Student: The target is a bacterial winged helix-turn-helix transcriptional regulator: MQSFCAQKLKTLADSTRLEVLELLMNGPKHVGEINAVLGLQQSLLSHHLKVLREEGFVTATRDGKAVLYQLDPAVERANAGKAIDLGCCLLSFESHR

The starting antibody Fv, numbered sequentially along its heavy (HC) and light (LC) chains, is: VH: QVQLQQSGADLVRPGASVKLSCTASGFTITKRYMHWVKQRPEQGLEWIGRIDPENGETKYAPKFQDKATLTADTSSNTAYLQLSSLTSEDTAVYYCGRVDKKGSWGQGTTLTVSS VL: DIVMTQSQKLMSTSVGDRVSITCKASQIVSSIVAWYQQKPGQSPKPLIYLASTRYTGVPDRFTGSGSGTDFTLTINNVQSDDLADYFCLQNNSLPYTFGAGTKLELK

The predicted pose of the binder on its target:
């Protein structure tokens, strides 16, 4: 439990990866749509998406010539789908004021 | 707060070169593409190009490929637009900015090319 | 290059009205369209990104819609402060391209 939770929290201790997850809480997005929000260099965005995918937070599927990202179906949600349940804690994104 | 402060208005002669500056605060430019835009009343807004300030890689709109040179100085958190072989068609307001959810544009620099 | 066409150059309206400003892309740009407001002597102010998401601080009366090639900025309950030029931008494909703009003025 603690080692598993620590690994998940380590992955989430990055503001870019948190922003990606927050975007995907509202449904799937193509890489170009994600980067229209973030404005990152392509290699940096690809790195963050790879980390999230390898840690089980997101999945990638081909949609024509584009890659579609979404929250991994195995990710548990709480608070009427507004939070991610990590088991040890809840990750919640508040609406901007 | 993302803020972009651009250099002041400039009056230059045809055939000269000019270098416009854009200094960022509230973010570090090394992780974001920095963009430049030209505005004239008859031509509207035209995207000039973007730069990756970390490695200096640039992309330009075709009409600006031989006119504009984008550079950046990461130590001063500043992006630059250099315009060469100036003509009256280069008279415009030039903006720097980000094109993302924290998109913000500088106040603009008025460049006047006159003999 | 992708041409962004704003077919109406000038629109006249009254305070309290609902106005829709259109923008059509010459090719599919997904939902990667932004909207900007510009008043005389000022830099463009961002309103909408990703076709429908408001920038922080933009009033709820501004809504964006569309995907693919057809995009709309709708201003509900127009205020006098909303009288300005409005531009769309596609940031899907290089080079990025803007619409020519739509000026909103009072009747």
């Amino acid at each position: 439990m603690q080692s598993f939770c620590a690994q998940k929290l380590k992955t989430l201790a990055d503001s870019t990866r948190l922003e990606v997850l927050e975007l995907l809480m509202n449904g799937p997005k193509h890489v170009g749509e994600i980067n229209a929000v973030l404005g990152l260099q392509q290699s940096l965005l690809s790195h963050h998406l790879k980390v999230l995918r390898e840690e089980g937070f997101v999945t990638a599927t081909r949609d024509g010539k584009a890659v579609l990202y979404q929250l991994d179906p195995a990710v548990e949600r709480a608070n009427a789908g507004k939070a991610i349940d990590l088991g040890c804690c809840l990750l919640s994104f508040e609406s901007h004021r | 707060q993302v803020q972009l402060q651009q250099s002041g208005a400039d009056l230059v002669r045809p055939g000269a070169s000019v270098k416009l500056s854009c200094t960022a605060s509230g973010f570090t430019i090394t992780k974001r593409y920095m963009h430049w835009v030209k505005q004239r009343p008859e031509q509207g807004l035209e995207w000039i190009g973007r730069i990756d300030p970390e490695n200096g890689e640039t992309k330009y709109a075709p009409k600006f490929q031989d006119k504009a040179t984008l550079t950046a100085d990461t130590s001063s958190n500043t992006a630059y637009l250099q315009l060469s072989s100036l003509t009256s068609e280069d008279t415009a307001v030039y903006y720097c900015g980000r094109v993302d959810k924290k998109g913000s544009w500088g106040q603009g620099t008025t460049l006047t090319v006159s003999s | 290059d992708i041409v962004m066409t704003q077919s109406q150059k000038l629109m006249s309206t009254s305070v309290g009205d609902r106005v829709s400003i259109t923008c059509k892309a010459s090719q599919i740009v997904s939902s990667i369209v932004a909207w900007y407001q510009q008043k005389p002597g000022q830099s463009p102010k961002p309103l909408i990104y990703l076709a429908s998401t408001r920038y922080t601080g933009v009033p709820d009366r501004f809504t964006g819609s569309g995907s693919g090639t057809d995009f709309t900025l709708t201003i509900n309950n127009v205020q006098s402060d909303d009288l300005a030029d409005y531009f769309c931008l596609q940031n899907n494909s290089l080079p990025y391209t803007f619409g020519a703009g739509t000026k909103l003025e009072l009747k």

Tutor: Every structure and every effect on binding here is a computed prediction, not a measurement.

Student: The first candidate is HC R32Y/Y33E with LC S31G/Y49F. HC R32 touches target L40, while HC Y33 forms a backbone hydrogen bond with target G39 and lies against L40 and Q41. LC S31 grazes target E33, and LC Y49 rests on target V37. Is it predicted to bind more strongly or more weakly?

Tutor: More weakly, so the starting design remains the template, our best so far. No reliable pose emerges. Trading a positive charge for a negative one beside a leucine may hurt, but the mutations can't be judged separately.

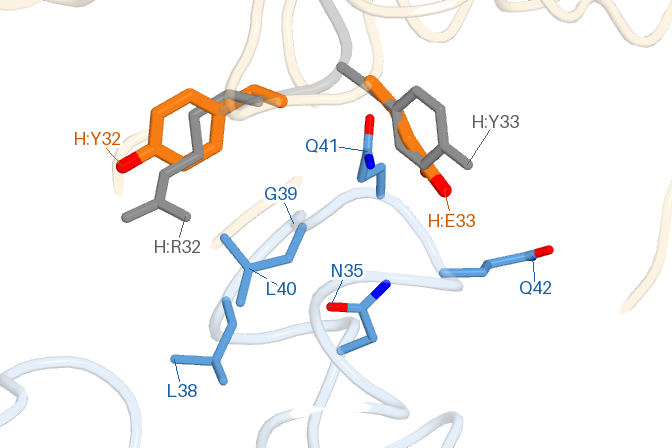
HC R32Y/Y33E near target L38, G39, L40 and Q41, with old side chains gray, new ones orange and target residues blue. Here and below, any dashes link polar atoms that lie close in one sampled model; the discussion ignores those that don't recur across predictions.

Student: How should HC D100V with LC S31D rank? HC D100, in CDR-H3, lies against target G39, and LC S31 just reaches target E33.

Tutor: Below the template in predicted binding, with its placement uncertain. The new LC aspartate could repel target E33, or the branched valine could fit poorly.

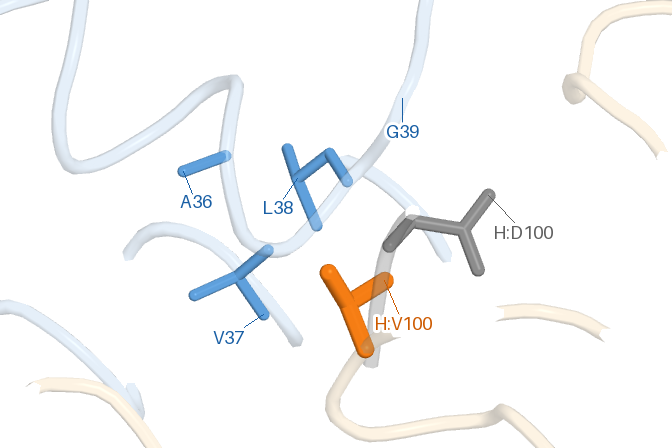
HC D100V beside target A36, V37, L38 and G39.

Student: HC Y33 contacts target G39, L40 and Q41, and HC D52 hydrogen-bonds to that Q41. Is HC Y33S/D52H positive, negative or null for predicted affinity?

Tutor: Negative, most likely. There is no dependable structure to inspect, though altering two partners of target Q41 together may leave that loop poorly supported.

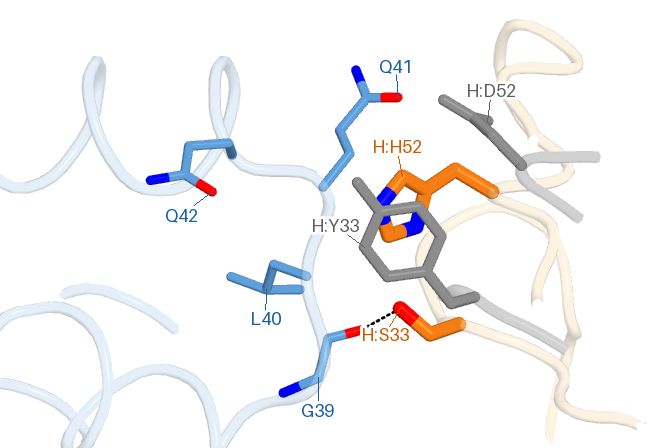
HC Y33S/D52H beside target G39, L40, Q41 and Q42.

Student: HC D100F alone replaces the aspartate against target G39. Gain, loss or wash?

Tutor: A predicted loss, with no settled pose. A large ring may not fit so close to the target's backbone.

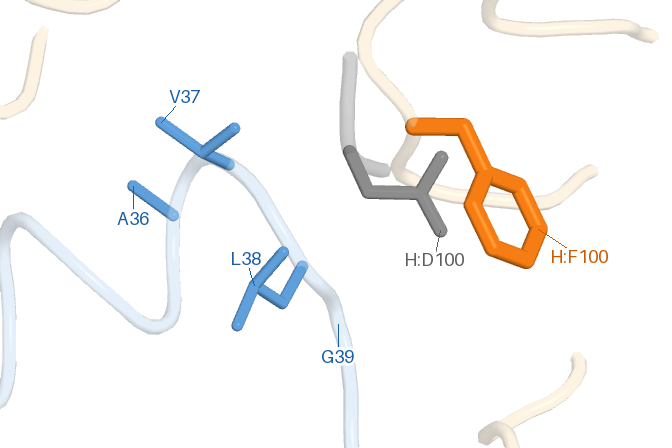
HC D100F, overlaid on the template's pose, near target A36 to G39.

Student: HC D100E keeps the charge at that contact with target G39. Is it predicted to bind worse than the template?

Tutor: Yes, worse, and its position is again unclear. Glutamate adds only a methylene, so charge alone seems insufficient. Aspartate's short reach probably matters.

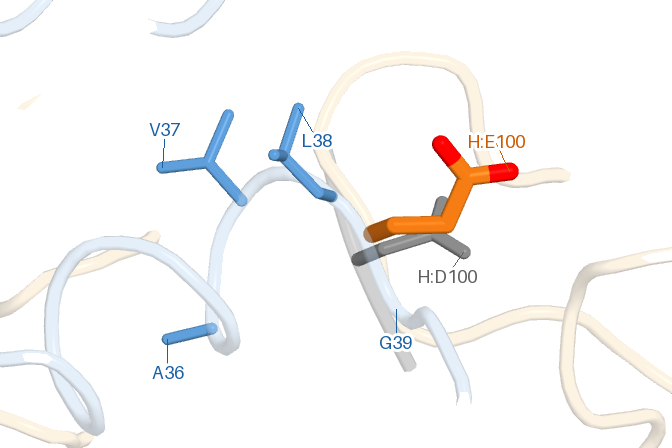
HC D100E near target A36, V37, L38 and G39.

Student: What is the expected effect of HC D52F? This CDR-H2 aspartate lies against target Q41 and hydrogen-bonds to it.

Tutor: It is expected to enhance binding, and it becomes the template. The ring covers target L40 and Q41. HC N55 gains a hydrogen bond to that glutamine, while the HC T30 backbone loses its own. Phenylalanine probably shields the greasy leucine better than a carboxylate can, with a neighbor supplying the polar contact.

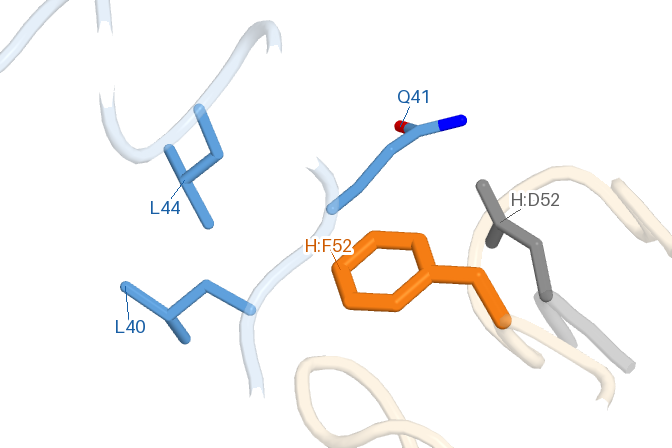
HC D52F with target L40, Q41 and L44.

Student: Next is HC Y33L/N55S/D100Y/K101E. HC Y33 lies along target G39 to Q41, HC N55 bonds to Q41, and HC D100 touches L38 and G39. HC K101 forms a salt bridge with target E19 and holds V37, partly by a backbone bond. Stronger or weaker?

Tutor: Much weaker, by prediction, with no credible pose. Reversing the charge facing target E19 is a plausible cause, as is another ring at HC 100, but neither is isolated here.

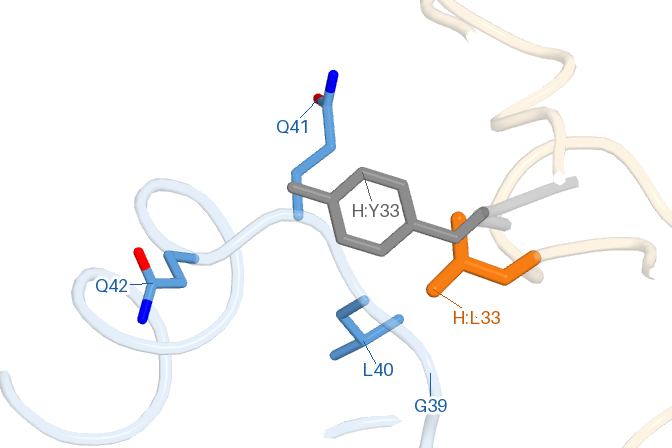
HC Y33L beside target G39, L40, Q41 and Q42.

Student: Where does HC F52S/D100V rank? HC F52 covers target L40 and Q41, and HC D100 meets target L38 and G39.

Tutor: Below the template in modelled binding. Its contacts can't be trusted, but serine presumably uncovers the leucine, and valine again removes the short acid.

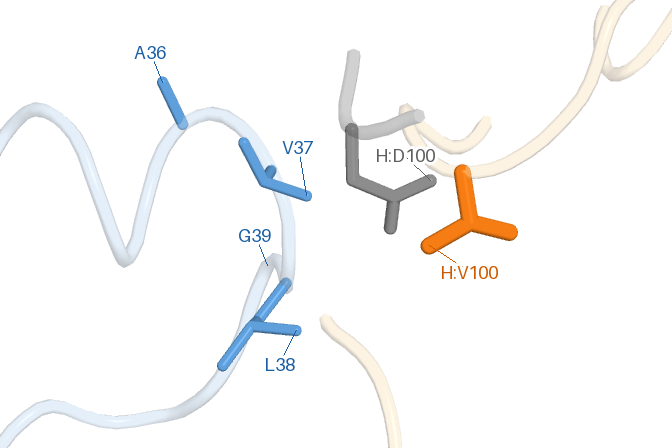
HC D100V, overlaid on the template's pose, near target A36 to G39.

Student: HC F52L/V99I changes the ring over target L40 and Q41, plus a CDR-H3 valine that brushes target A36. Positive, negative or null?

Tutor: Most likely negative for predicted affinity, and no clear arrangement appears. Both positions stay hydrophobic, which suggests that shape matters at one or both.

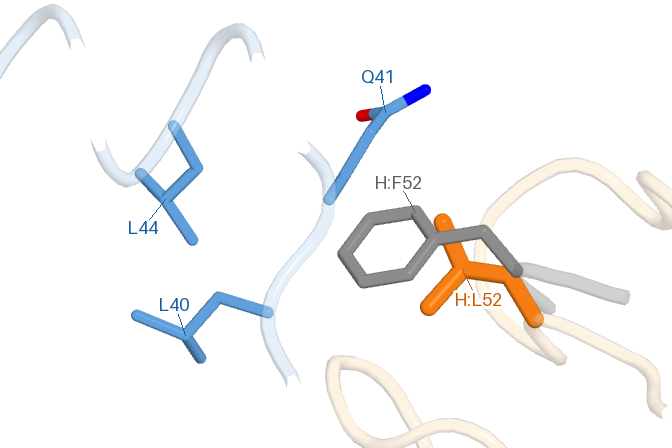
HC F52L with target L40, Q41 and L44.

Student: HC Y33R with LC S30G replaces the tyrosine along target G39 to Q41 and the serine that hydrogen-bonds to target E33. Gain, loss or wash?

Tutor: A large predicted loss, leaving the pose unresolved. Glycine has no hydroxyl to offer target E33, and arginine may be awkward to bury beside target L40. Either could contribute.

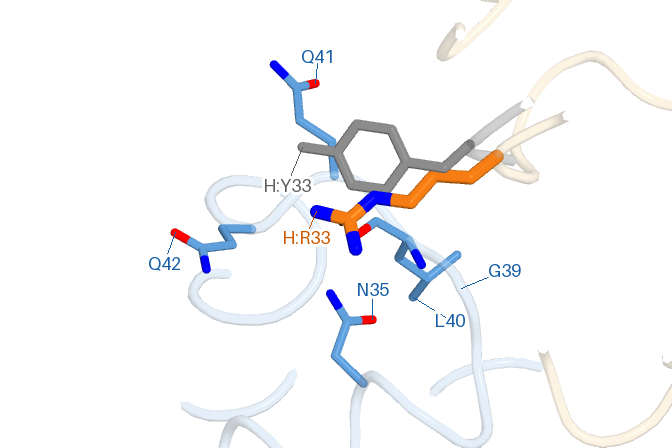
HC Y33R near target N35, G39, L40 and Q41.

Student: HC Y33G with LC N91H replaces that same tyrosine and a CDR-L3 asparagine that skims target A36. Is it expected to bind worse?

Tutor: No, better, and both mutations enter the template. HC G33 keeps the backbone bond to target G39, which needs no side chain. LC H91 and LC I32 now press against target A36, and HC E57 hydrogen-bonds to target Q41. Contacts from HC K31 to target L44 and HC D100 to target L38 disappear. Glycine may let the loop settle while histidine fills space over the alanine, but the credit can't be divided.

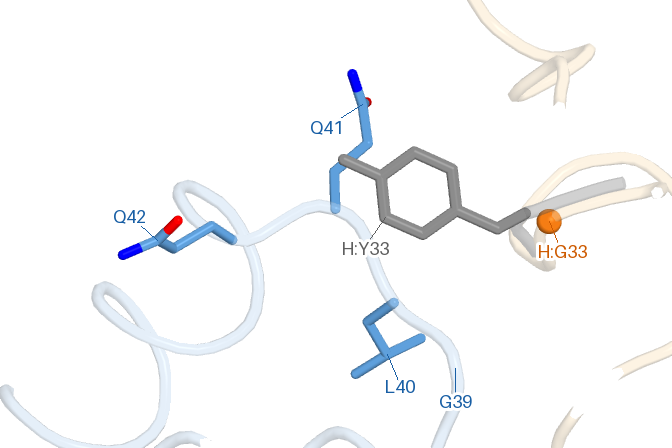
HC Y33G beside target G39, L40, Q41 and Q42.

Student: HC T30 has no persistent target contact in this template. What should HC T30N do to binding?

Tutor: It is expected to have essentially no effect, so the template keeps threonine. Asparagine finds no lasting partner either, which probably explains the tie.

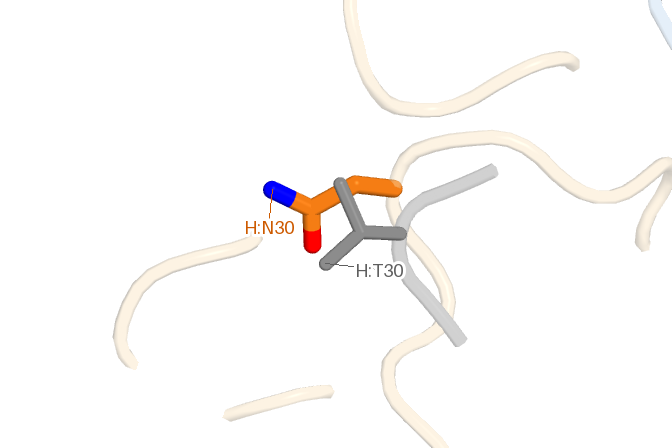
HC T30N, with no target residue close enough to be drawn.

Student: Now take HC N55T with LC Y49I/T53N/Y96L. HC N55 bonds to target Q41, the framework residue LC Y49 rests on target V37, and LC T53 and Y96 make no regular contact. Stronger or weaker?

Tutor: Predicted stronger, and the whole set carries forward. HC T55 preserves the bond to target Q41. LC I49 lightly touches target A36 and V37, LC N53 grazes target L23, and LC L96 stays out of contact. HC K31 regains target L44, HC D100 regains target L38, and the salt bridge to target E19 passes from HC K101 to HC K102. This suggests a subtle reseating of the interface, attributable to no single mutation.

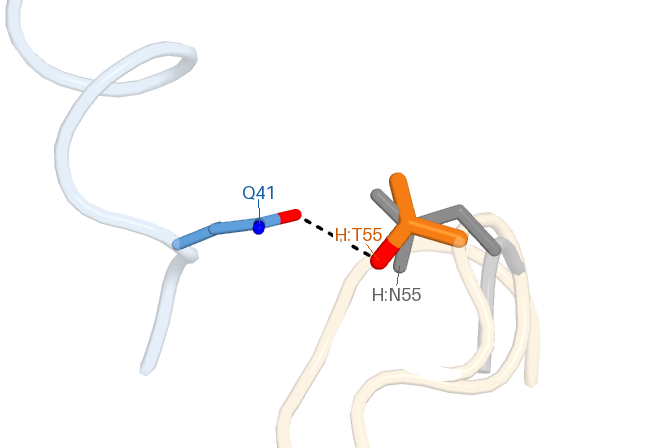
HC N55T with target Q41.

Student: HC G33 contacts the target only through its backbone bond to G39. How does HC G33T rank?

Tutor: Below the template in predicted binding. Threonine keeps that bond and adds another to the backbone of target G39, which HC D100 now also touches. However, HC K102 loses its salt bridge to target E19, and LC L50 loses target V37. The branched side chain may shift the binder, costing more elsewhere than it gains locally.

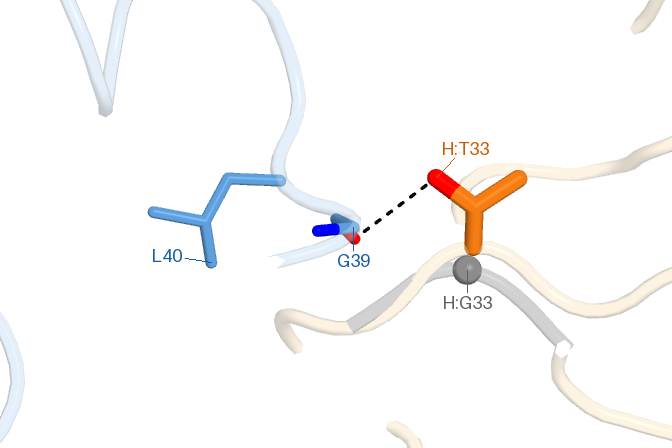
HC G33T beside target G39 and L40.

Student: HC F52L alone replaces the ring over target L40 and Q41. Positive, negative or null?

Tutor: Most likely strongly negative for predicted affinity, with no convincing pose. This isolates the position: leucine is hydrophobic too, so phenylalanine's broad, flat face is probably what suits the site.

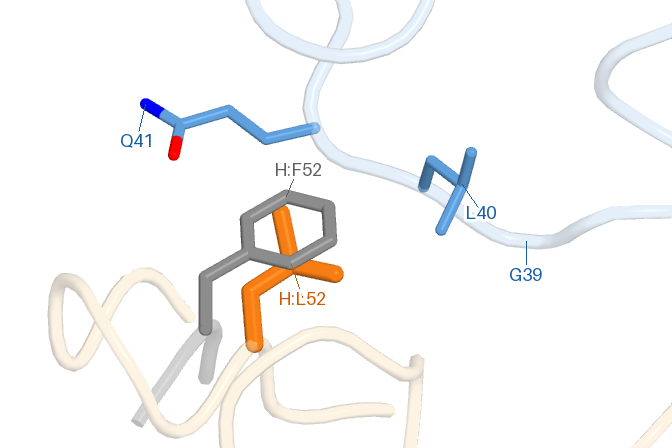
HC F52L beside target G39, L40 and Q41.

Student: Consider HC F52L/T55P with LC S30A/I49S. Besides the ring, it changes HC T55, bonded to target Q41, LC S30, bonded to target E33, and LC I49, brushing target A36 and V37. Gain, loss or wash?

Tutor: A large predicted loss, with no trustworthy placement. HC F52L could account for it alone, although proline and alanine also remove hydroxyls suited to those hydrogen bonds.

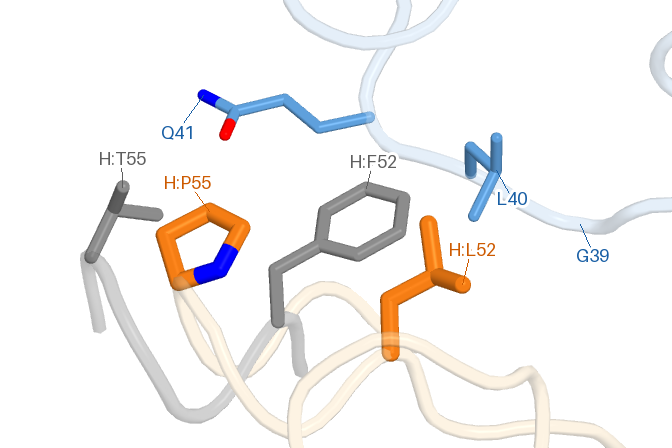
HC F52L/T55P near target G39, L40 and Q41.

Student: HC V99 only grazes target A36 and G39. Is HC V99A predicted to bind worse?

Tutor: Yes, worse. Alanine makes faint contact with target V37, L38 and G39, and LC I49 settles onto V37. But HC D100 loses target L38, HC K102 loses its bridge to target E19, and LC I32 loses target G32. Valine may brace CDR-H3 so that its neighbors reach their partners.

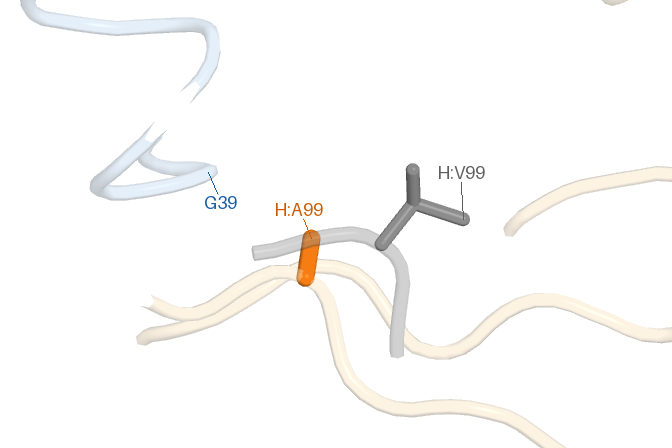
HC V99A beside target G39.

Student: HC K31 lies against target L44. What is the expected effect of HC K31D?

Tutor: Essentially none on predicted binding, so lysine stays. Aspartate touches target L40 and L44, HC R32 gains a hydrogen bond to target T16, and HC K102 gains close contact with target E19. The contacts don't explain why these additions bring no benefit.

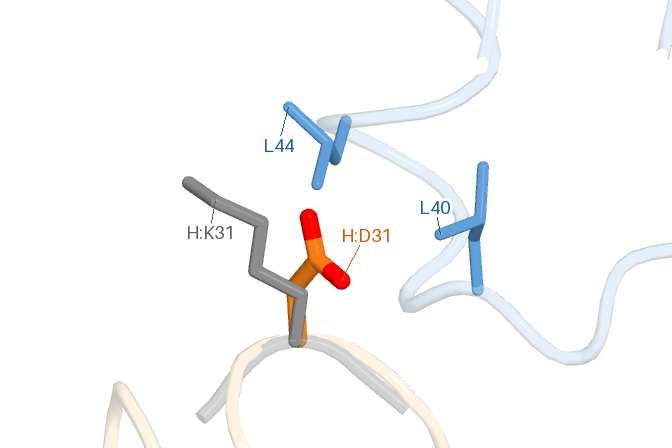
HC K31D with target L40 and L44.

Student: Which design is best overall?

Tutor: The one carrying HC Y33G/D52F/N55T and LC Y49I/T53N/N91H/Y96L. It is predicted to bind far better than the start, with moderate confidence in the modelled interface.

Its sequence is: VH: QVQLQQSGADLVRPGASVKLSCTASGFTITKRGMHWVKQRPEQGLEWIGRIFPETGETKYAPKFQDKATLTADTSSNTAYLQLSSLTSEDTAVYYCGRVDKKGSWGQGTTLTVSS VL: DIVMTQSQKLMSTSVGDRVSITCKASQIVSSIVAWYQQKPGQSPKPLIILASNRYTGVPDRFTGSGSGTDFTLTINNVQSDDLADYFCLQHNSLPLTFGAGTKLELK

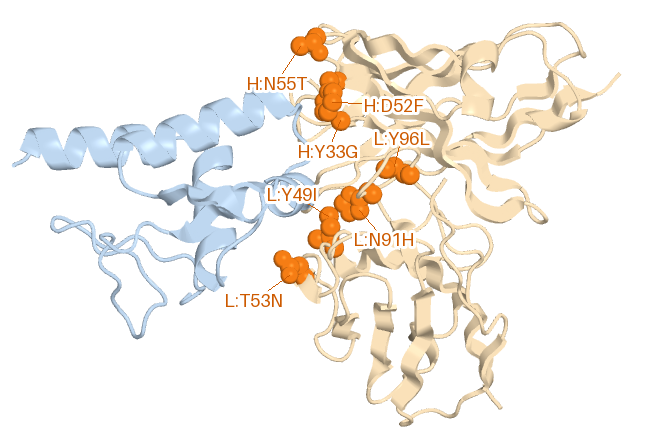
The whole final complex, with the target pale blue, the binder pale orange and side chains that differ from the start as orange spheres.

Student: What does this target want from a binder?

Tutor: The predictions favor a close fit around the target's G39 to Q41 loop: an aromatic ring at HC 52 over L40 and Q41, polar partners for Q41 at HC 55 and 57, and glycine at HC 33, bonding to G39 through its backbone. In CDR-H3 they favor valine at HC 99, a short acid at HC 100 beside target L38, and HC K101 bonding to the backbone of target V37.

Target E19 is met by positive charges, HC R32 and K102. Along the target's G32 to V37 helix, the favored design has LC S30 hydrogen-bonding to E33, with LC I32, L50 and H91 providing snug cover.

The predictions argue against leucine at HC 52, threonine at HC 33, alanine at HC 99 and larger residues at HC 100. Removing the LC S30 hydroxyl or making HC 101 acidic also looks risky, though both appear only alongside other mutations. HC 30 and 31 seem more tolerant, and an added contact is no guarantee of better predicted binding.